The target was the P2 subunit of phenol 2-monooxygenase from Pseudomonas, a small component of an enzyme that hydroxylates phenol. The binding site spanned a helix, the loop after it and the neighboring strands, and the binder was a nanobody of 117 residues.

Target sequence: MSLVFIVLQDNDNARYLVEGIVEDNPQAKVLHQPALIRIEAENRLEIRRDTMEEKFGRTWDVQEMLVDVITIGGNVDEDEERFVLEWKN

Starting nanobody: QVQLQESGGGLVQPGGSLRLSCAASGSGVNIRSAGWYRQAPGKQREPVAISLNENYPLYAEPVKGRFTISRDNAQNKVYLQMNSLKPEDTAVYYCWLFNGSTEEISWGQGTQVTVSS

Predicted starting complex, target first:
């Protein structure tokens, strides 16, 4: 099975994203690089709206990831509650 | 290494349109994701649009519905179609590319867009 991943710019807003992603994906690995943060997991990463609203302390929408995201690995499956990366056959 | 060259900027009236182009050249070009940032005088650089992969674009709220990001991987180009331009869109626009093979980011030198009557 292949790794899914998300790569973020290393800025203040991204740290909230990292905290929320790790909480909902406890098997994920976080790799820090100069100016970048890579989060990877086997098969599936799930980014949940309710967790992010808790971390940011306000309403949050998946489109707000634009501020920080560089790239993703995986097919996107999203709805109002979550943004999911996974590889599908 | 990958080099990026923007074009298509200029002066345009409010309500007008411009199409920015970003050409990637060099060895090992492999567009994983690409996007556009902009920076107005005295302001922080802000994201405008990103193509996370071929099938998933994201847009900043101020440009949603007016700007469209696209790309031509065969020609190693990324585009930003800007419609219904407003004075607040005035900025230097920078393209960037994340190389899927090297996992490195390349940045262009920027192109000026000025929206004024």
């Amino acid at each position: 099975m292949s790794l899914v991943f998300i790569v973020l710019q290393d800025n203040d807003n991204a740290r909230y994203l990292v905290e929320g992603i790790v909480e909902d994906n406890p098997q994920a690995k976080v790799l820090h690089q100069p100016a970048l943060i890579r989060i990877e997991a086997e098969n599936r990463l799930e980014i949940r709206r309710d967790t992010m609203e808790e971390k940011f302390g306000r309403t949050w929408d998946v489109q707000e990831m634009l501020v920080d995201v560089i790239t993703i690995g995986g097919n996107v499956d999203e709805d109002e509650e979550r943004f999911v990366l996974e590889w599908k056959n | 290494q990958v080099q990026l060259q923007e074009s298509g900027g200029g002066l345009v009236q409010p309500g007008g349109s411009l199409r920015l182009s970003c050409a990637a050249s060099g060895s090992g070009v492999n567009i994983r994701s690409a996007g556009w940032y902009r920076q107005a005088p005295g302001k922080q650089r802000e994201p405008v649009a990103i193509s996370l992969n071929e099938n998933y674009p994201l847009y900043a709220e101020p440009v949603k519905g007016r700007f469209t990001i696209s790309r031509d991987n065969a020609q190693n180009k990324v585009y930003l179609q800007m419609n219904s331009l407003k004075p607040e869109d005035t900025a230097v626009y920078y393209c960037w590319l994340f190389n899927g093979s090297t996992e490195e980011i390349s940045w262009g030198q920027g192109t000026q867009v000025t929206v004024s009557s």

Residues are numbered sequentially along each chain, without an antibody numbering scheme. All structures and binding outcomes here are model predictions and should not be taken for experimental results.

In the starting complex, the binder's Pro47, Ile50 and Leu58 lay against the target helix around Leu66. Arg32, Ser33 and Leu52 met the target strand running from Ile70 to Ile72, as did Trp96, Phe98 and Ile105 from CDR3, while Tyr56 reached the target's Val76, Glu78 and Phe83. Each variant was built on the running best and compared with it, beginning with this design.

Leu52 to Phe, in CDR2: predicted to be a worse binder. The leucine had nestled against the target's Val69, Thr71 and Ile72, with its backbone hydrogen-bonded to Thr71. With phenylalanine, no reliable binding pose emerged. A rigid ring may have fitted poorly there, but there were no contacts from which to check.

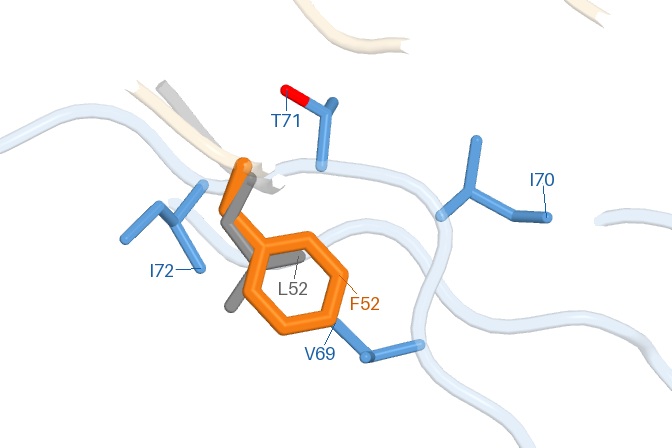
Leu52 to Phe, overlaid on the earlier pose near the target's Val69, Thr71 and Ile72, with the old side chain gray, the new one orange and target residues blue. These views use one predicted model apiece and draw its polar contacts as dashes; only those that persist from model to model count as bonds in the text.

The modeled complex suggested that Arg32 to Lys, in CDR1, left binding about the same. Like arginine, lysine rested against the target's Thr71 and hydrogen-bonded to the backbone of Ile72, and it also touched Phe5. One long, positive side chain apparently stood in for the other. The starting design remained the running best.

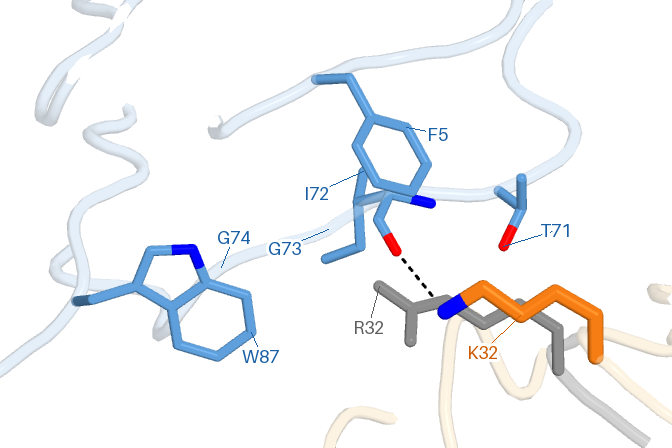
Arg32 to Lys, with the target's Phe5, Thr71 and Ile72.

The complex bearing both Arg32 to Lys and Leu52 to Phe was predicted to be far looser than with the running best. Again the binder had no dependable placement. Phenylalanine was the likelier culprit, given the two single replacements, though nothing explained why the pair fared worse still.

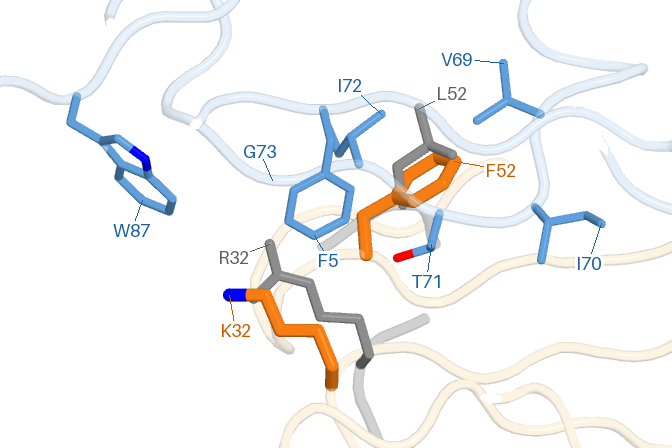
Arg32 to Lys and Leu52 to Phe, with the target's Phe5, Val69, Thr71 and Ile72.

Ile50 to Lys, in CDR2: predicted to be a far better binder. Isoleucine had offered only nonpolar contact with the target's Leu66. Lysine kept that contact and added hydrogen bonds to the backbone of Leu66 and Val69, where the helix gives way to the loop. Carbonyl oxygens at the end of a helix often lack partners, so an amino group on a long carbon stalk probably suited this spot. Nearby, the binder's Leu52 and Asn53 gained hydrogen bonds to the backbone of the target's Ile72, and Tyr56 came into contact with that residue. This variant became the running best.

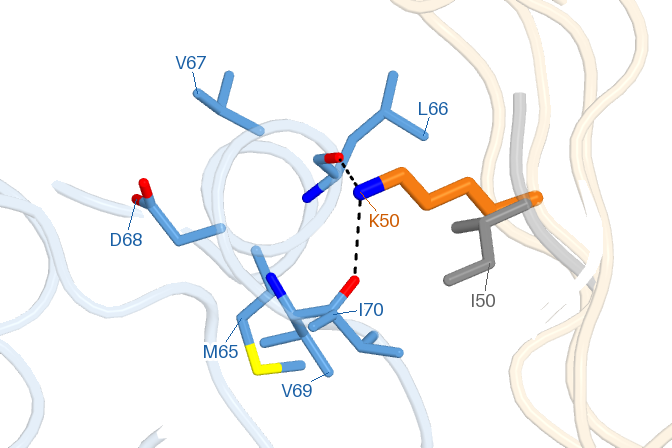
Ile50 to Lys, with the target's Leu66, Val67 and Val69.

Modeling suggested that Ser33 to Thr in CDR1, together with Phe98 to Trp in CDR3, tightened binding. Serine had touched the target's Thr71 and hydrogen-bonded to the backbone of Ile70. Threonine, with its extra methyl group, touched both and bonded to Thr71 instead. Tryptophan covered the same target residues as phenylalanine had: Leu36, Ile70 and Thr71. Elsewhere, the binder's Tyr59 gained a backbone hydrogen bond to the target's Gln63, while Arg32 and Leu52 lost bonds to the strand. Fuller packing may have outweighed those losses, but neither replacement could be credited alone. Both were carried forward.

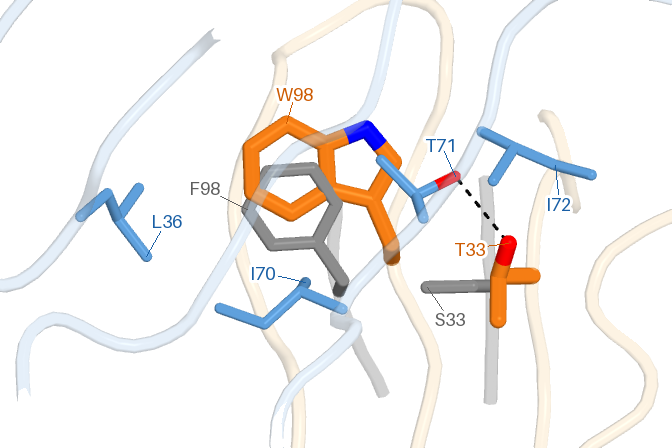
Ser33 to Thr and Phe98 to Trp, with the target's Leu36, Ile70 and Thr71.

With Lys50 to Glu and Leu52 to Tyr, the complex was predicted to be looser than with the running best. Glutamate still touched the target's Leu66 but lost the backbone hydrogen bonds, which a charged carboxylate cannot donate. Tyrosine kept leucine's contacts with the target's Val69 and Ile72 and bonded to the backbone of Met65. A ring could therefore be accommodated at position 52, although the pair was a net loss.

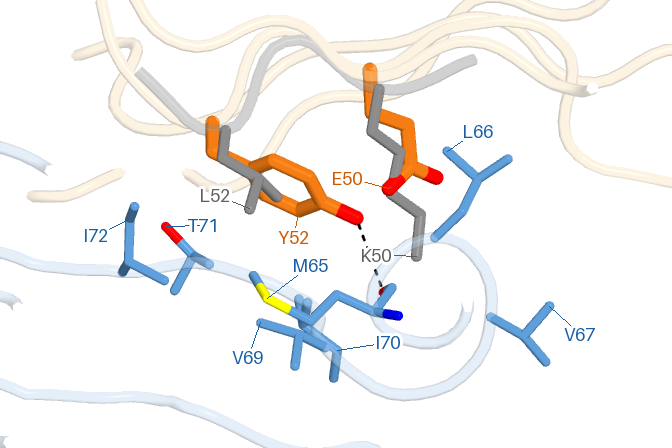
Lys50 to Glu and Leu52 to Tyr, with the target's Met65, Leu66, Val69 and Ile72.

Arg32 to Lys, now on the updated running best: predicted to be a neutral change. Arginine had lain against the target's Phe5 and Thr71, whereas lysine only grazed Thr71 and Ile72. A salt bridge between the binder's Glu103 and the target's Arg38 also disappeared. These contacts seemed to matter little, and arginine stayed.

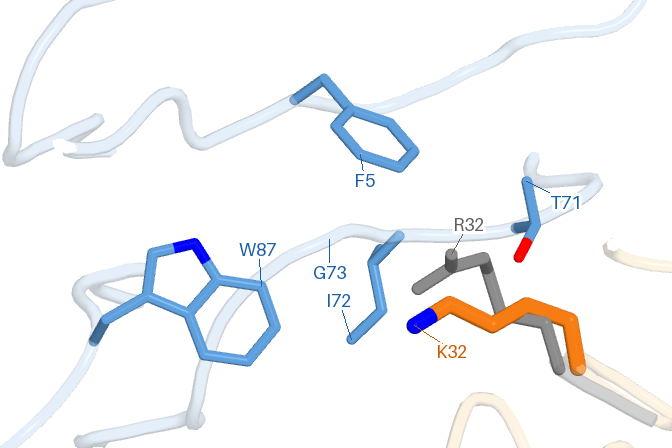
Arg32 to Lys, with the target's Phe5, Thr71 and Ile72.

The modeled complex suggested that Tyr56 to Glu, in CDR2, greatly loosened binding. Tyrosine had spread across the target's Val76, Glu78 and Phe83 and hydrogen-bonded to Glu78. Glutamate still reached Val76 and Phe83, but it put a negative charge beside Glu78. Trading a hydrogen bond for repulsion, while giving up the ring, plausibly explained the drop.

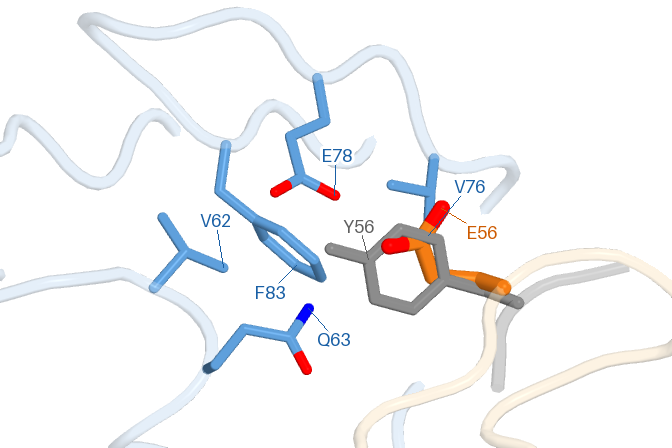
Tyr56 to Glu, with the target's Val76, Glu78 and Phe83.

The complex bearing Pro57 to Ser, in CDR2, was predicted to be tighter than with the running best. Proline had made no consistent contact, and serine merely brushed the target's Gln63. Some contacts elsewhere were even lost, including the salt bridge from the binder's Glu103, so the contacts did not explain the gain. Releasing proline's backbone constraint may have helped its neighbors settle. This variant became the running best.

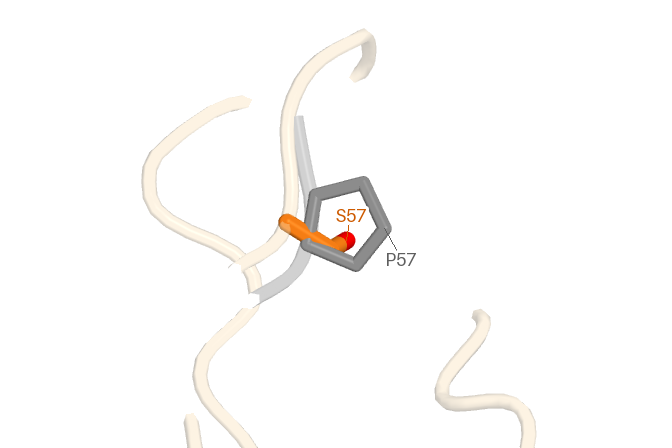
Pro57 to Ser, with no target residue close enough to be drawn.

Leu52 to Arg: predicted to be a far worse binder. Leucine had sat against the target's Val69 and Ile72, and with arginine the model found no trustworthy pose. Placing a long, charged side chain among those nonpolar residues was probably costly.

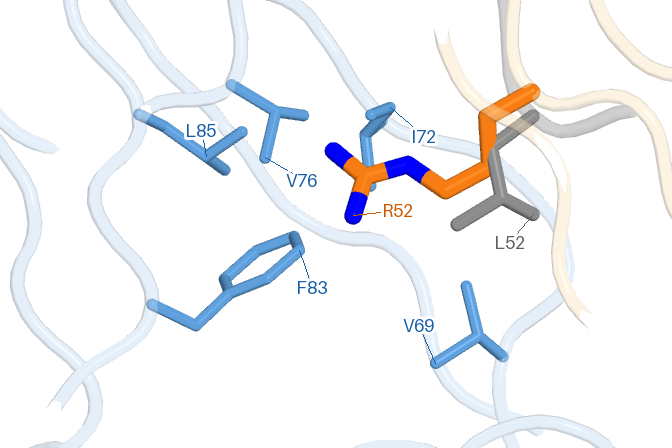
Leu52 to Arg, overlaid on the earlier pose near the target's Val69, Ile72, Val76 and Phe83.

Modeling suggested that Thr33 to Gly, combined with Tyr59 to Asp in CDR2, loosened binding sharply. Glycine hydrogen-bonded to the target's Thr71 through its backbone but had no side chain to press against it. Aspartate lost Tyr59's backbone bond to the target's Gln63, and the binder's Pro47 came away from the target's Leu66 and Val67. New hydrogen bonds from the binder's Lys50 and Leu52 apparently did not compensate. Either replacement could have been responsible.

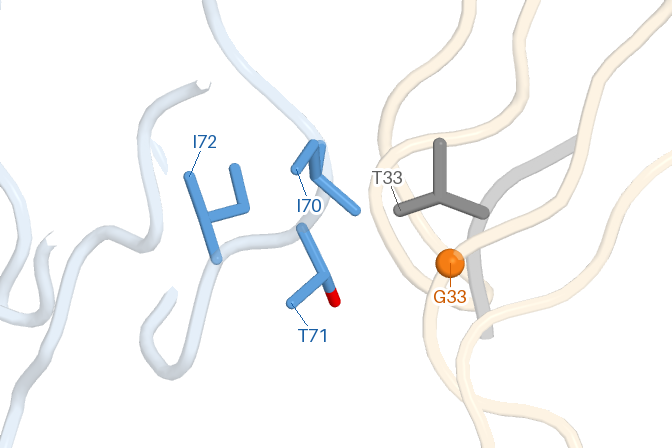
Thr33 to Gly, with the target's Ile70, Thr71 and Ile72.

With Lys50 to Arg, the complex was predicted to be looser than with the running best. Arginine reproduced lysine's contact with the target's Leu66 and its bonds to the backbone of Leu66 and Val69. However, the binder's Pro47 lost touch with the target's Val67, and Leu52 with Val69. The bulkier guanidinium group may have disturbed the surrounding fit, and regaining the Glu103 salt bridge was not enough to offset the loss.

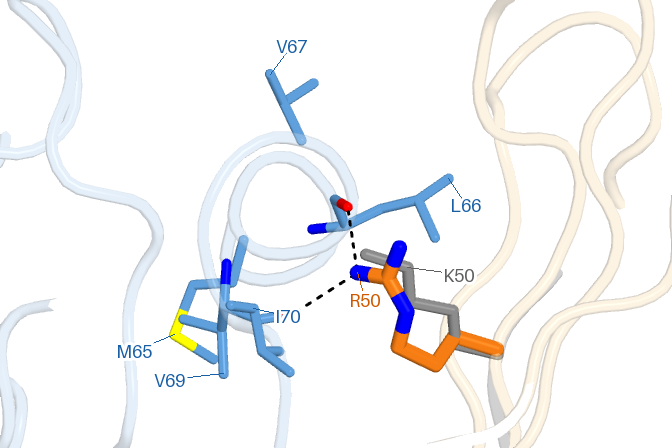
Lys50 to Arg, with the target's Leu66, Val67 and Val69.

Lys50 to Arg plus Asn53 to Arg, both in CDR2: predicted to be a far worse binder. Arg50 again kept lysine's contacts. Asn53 had hydrogen-bonded to the backbone of the target's Gly74, whereas Arg53 lay against Ile72 and Trp87 without that bond. Since Arg50 alone had cost less, the replacement at position 53 probably added to the damage.

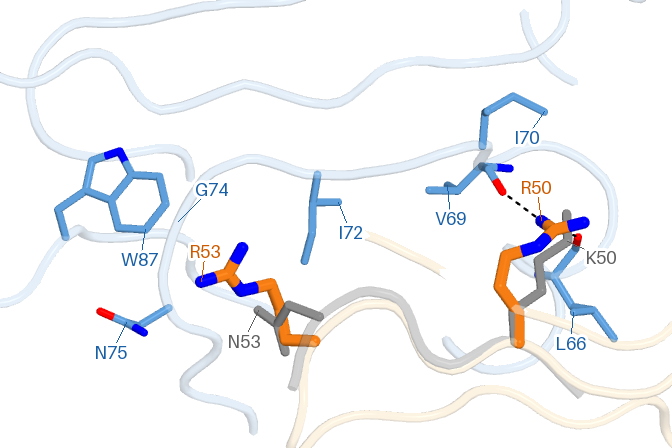
Lys50 to Arg and Asn53 to Arg, with the target's Leu66, Val69, Ile72, Gly74 and Trp87.

The modeled complex suggested that Thr33 to Ile with Asn53 to Asp made binding much looser. Isoleucine touched the target's Thr71 and Ile72 but had no hydroxyl to bond with Thr71. Aspartate bonded to the target backbone at Val76 instead of Gly74. The binder's Leu52 also left the target's Val69 and Ile72 for Phe83. CDR2 seemed to have shifted, though the cause could not be pinned on either replacement.

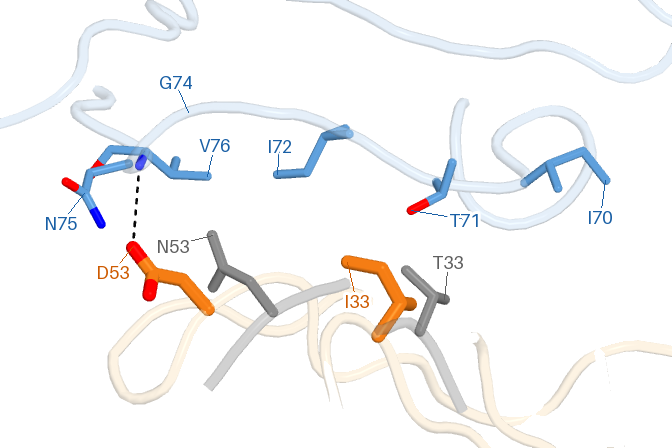
Thr33 to Ile and Asn53 to Asp, with the target's Thr71, Ile72, Gly74 and Val76.

The complex bearing Lys50 to Ile and Ser57 to Thr was predicted to be far looser than with the running best. Isoleucine retained contact with the target's Leu66 but gave up the backbone hydrogen bonds, while threonine, like serine, only skimmed the target's Gln63. Because the opposite replacement at position 50 had helped so much on its own, losing lysine was the likelier cause.

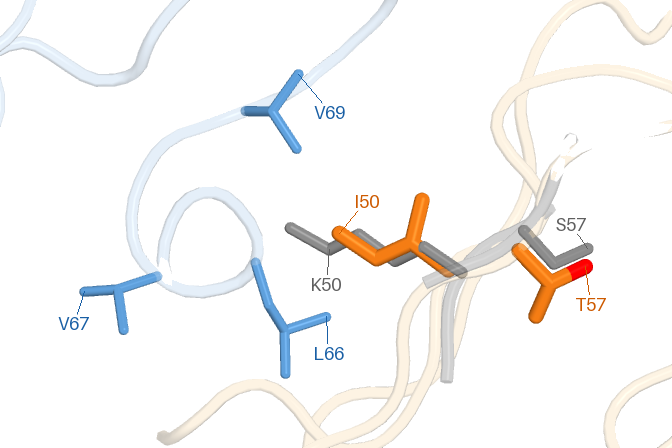
Lys50 to Ile and Ser57 to Thr, with the target's Leu66, Val67 and Val69.

Leu58 to Asn with Tyr59 to Asn, both in CDR2: predicted to be a worse binder. Leucine had lain along the target helix, touching Val62, Gln63, Met65 and Leu66. Asn58 hydrogen-bonded to Gln63 but otherwise kept only Leu66, and Asn59 made no lasting contact. The binder's Pro47 and Lys50 also lost packing against the helix. One polar bond seemed a poor exchange for that coverage, although the two replacements were not separated.

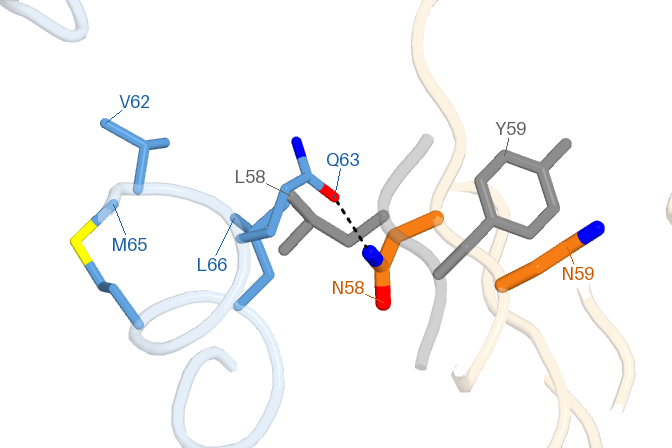
Leu58 to Asn and Tyr59 to Asn, with the target's Val62, Gln63, Met65 and Leu66.

Modeling suggested that Asn53 to Arg with Tyr56 to Leu loosened binding substantially. This time arginine preserved the bond to the backbone of the target's Gly74. Leucine, however, abandoned the target's Val76, Glu78 and Phe83 for Leu66, and the binder's Pro47 lost its helix contacts. Losing tyrosine's ring and hydroxyl was a plausible cause, but Arg53 may have contributed.

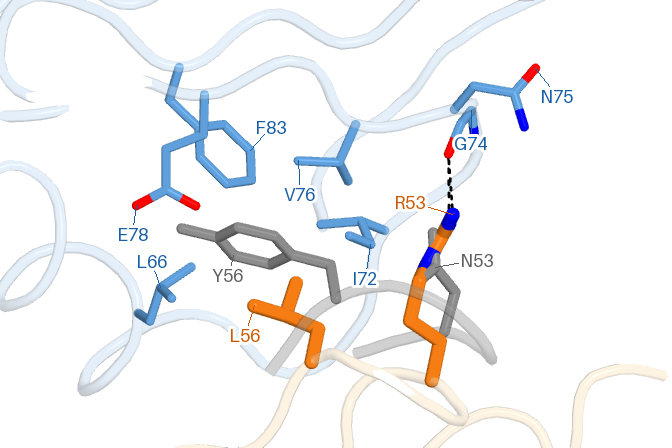
Asn53 to Arg and Tyr56 to Leu, with the target's Leu66, Gly74, Val76, Glu78 and Phe83.

The best design overall carried Ser33 to Thr, Ile50 to Lys, Pro57 to Ser and Phe98 to Trp. It was predicted to bind far better than the starting nanobody, with a confidently modeled interface.

Final sequence: QVQLQESGGGLVQPGGSLRLSCAASGSGVNIRTAGWYRQAPGKQREPVAKSLNENYSLYAEPVKGRFTISRDNAQNKVYLQMNSLKPEDTAVYYCWLWNGSTEEISWGQGTQVTVSS

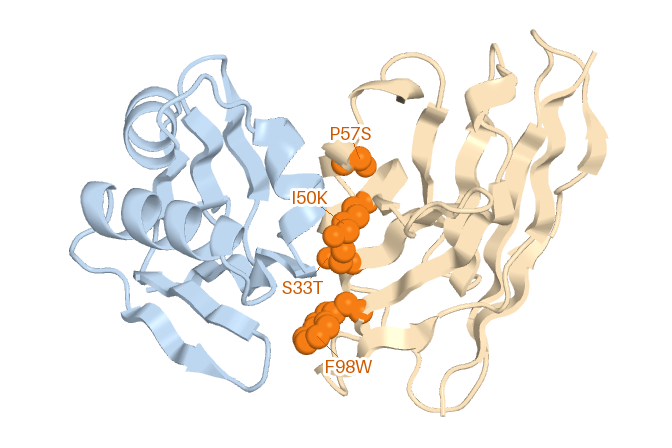
The whole final complex, with the target pale blue, the binder pale orange and the side chains that differ from the start as orange spheres.

Against this target, the predictions favored a binder whose CDR2 combined nonpolar packing with well-placed hydrogen bonds. The clearest preferences were for lysine at position 50, bonding to the target backbone at Leu66 and Val69; leucine at 52, against the target's Val69 and Ile72; and tyrosine at 56, covering the target's Val76 and Phe83 while bonding to Glu78. Serine was preferred to proline at 57, for reasons the contacts left open.

On evidence from paired replacements, the predictions also favored asparagine at binder position 53 for the backbone of the target's Gly74, leucine and tyrosine at 58 and 59 along the helix, and threonine at 33 with tryptophan at 98 over the target's Ile70 and Thr71. The binder's Pro47 and Trp96 stayed in the interface but were never varied, and position 32 accepted arginine or lysine. The choices to avoid were a negative charge facing the target's Glu78, phenylalanine or arginine at binder position 52, and a side chain at 50 that was bulkier than lysine or unable to donate hydrogen bonds.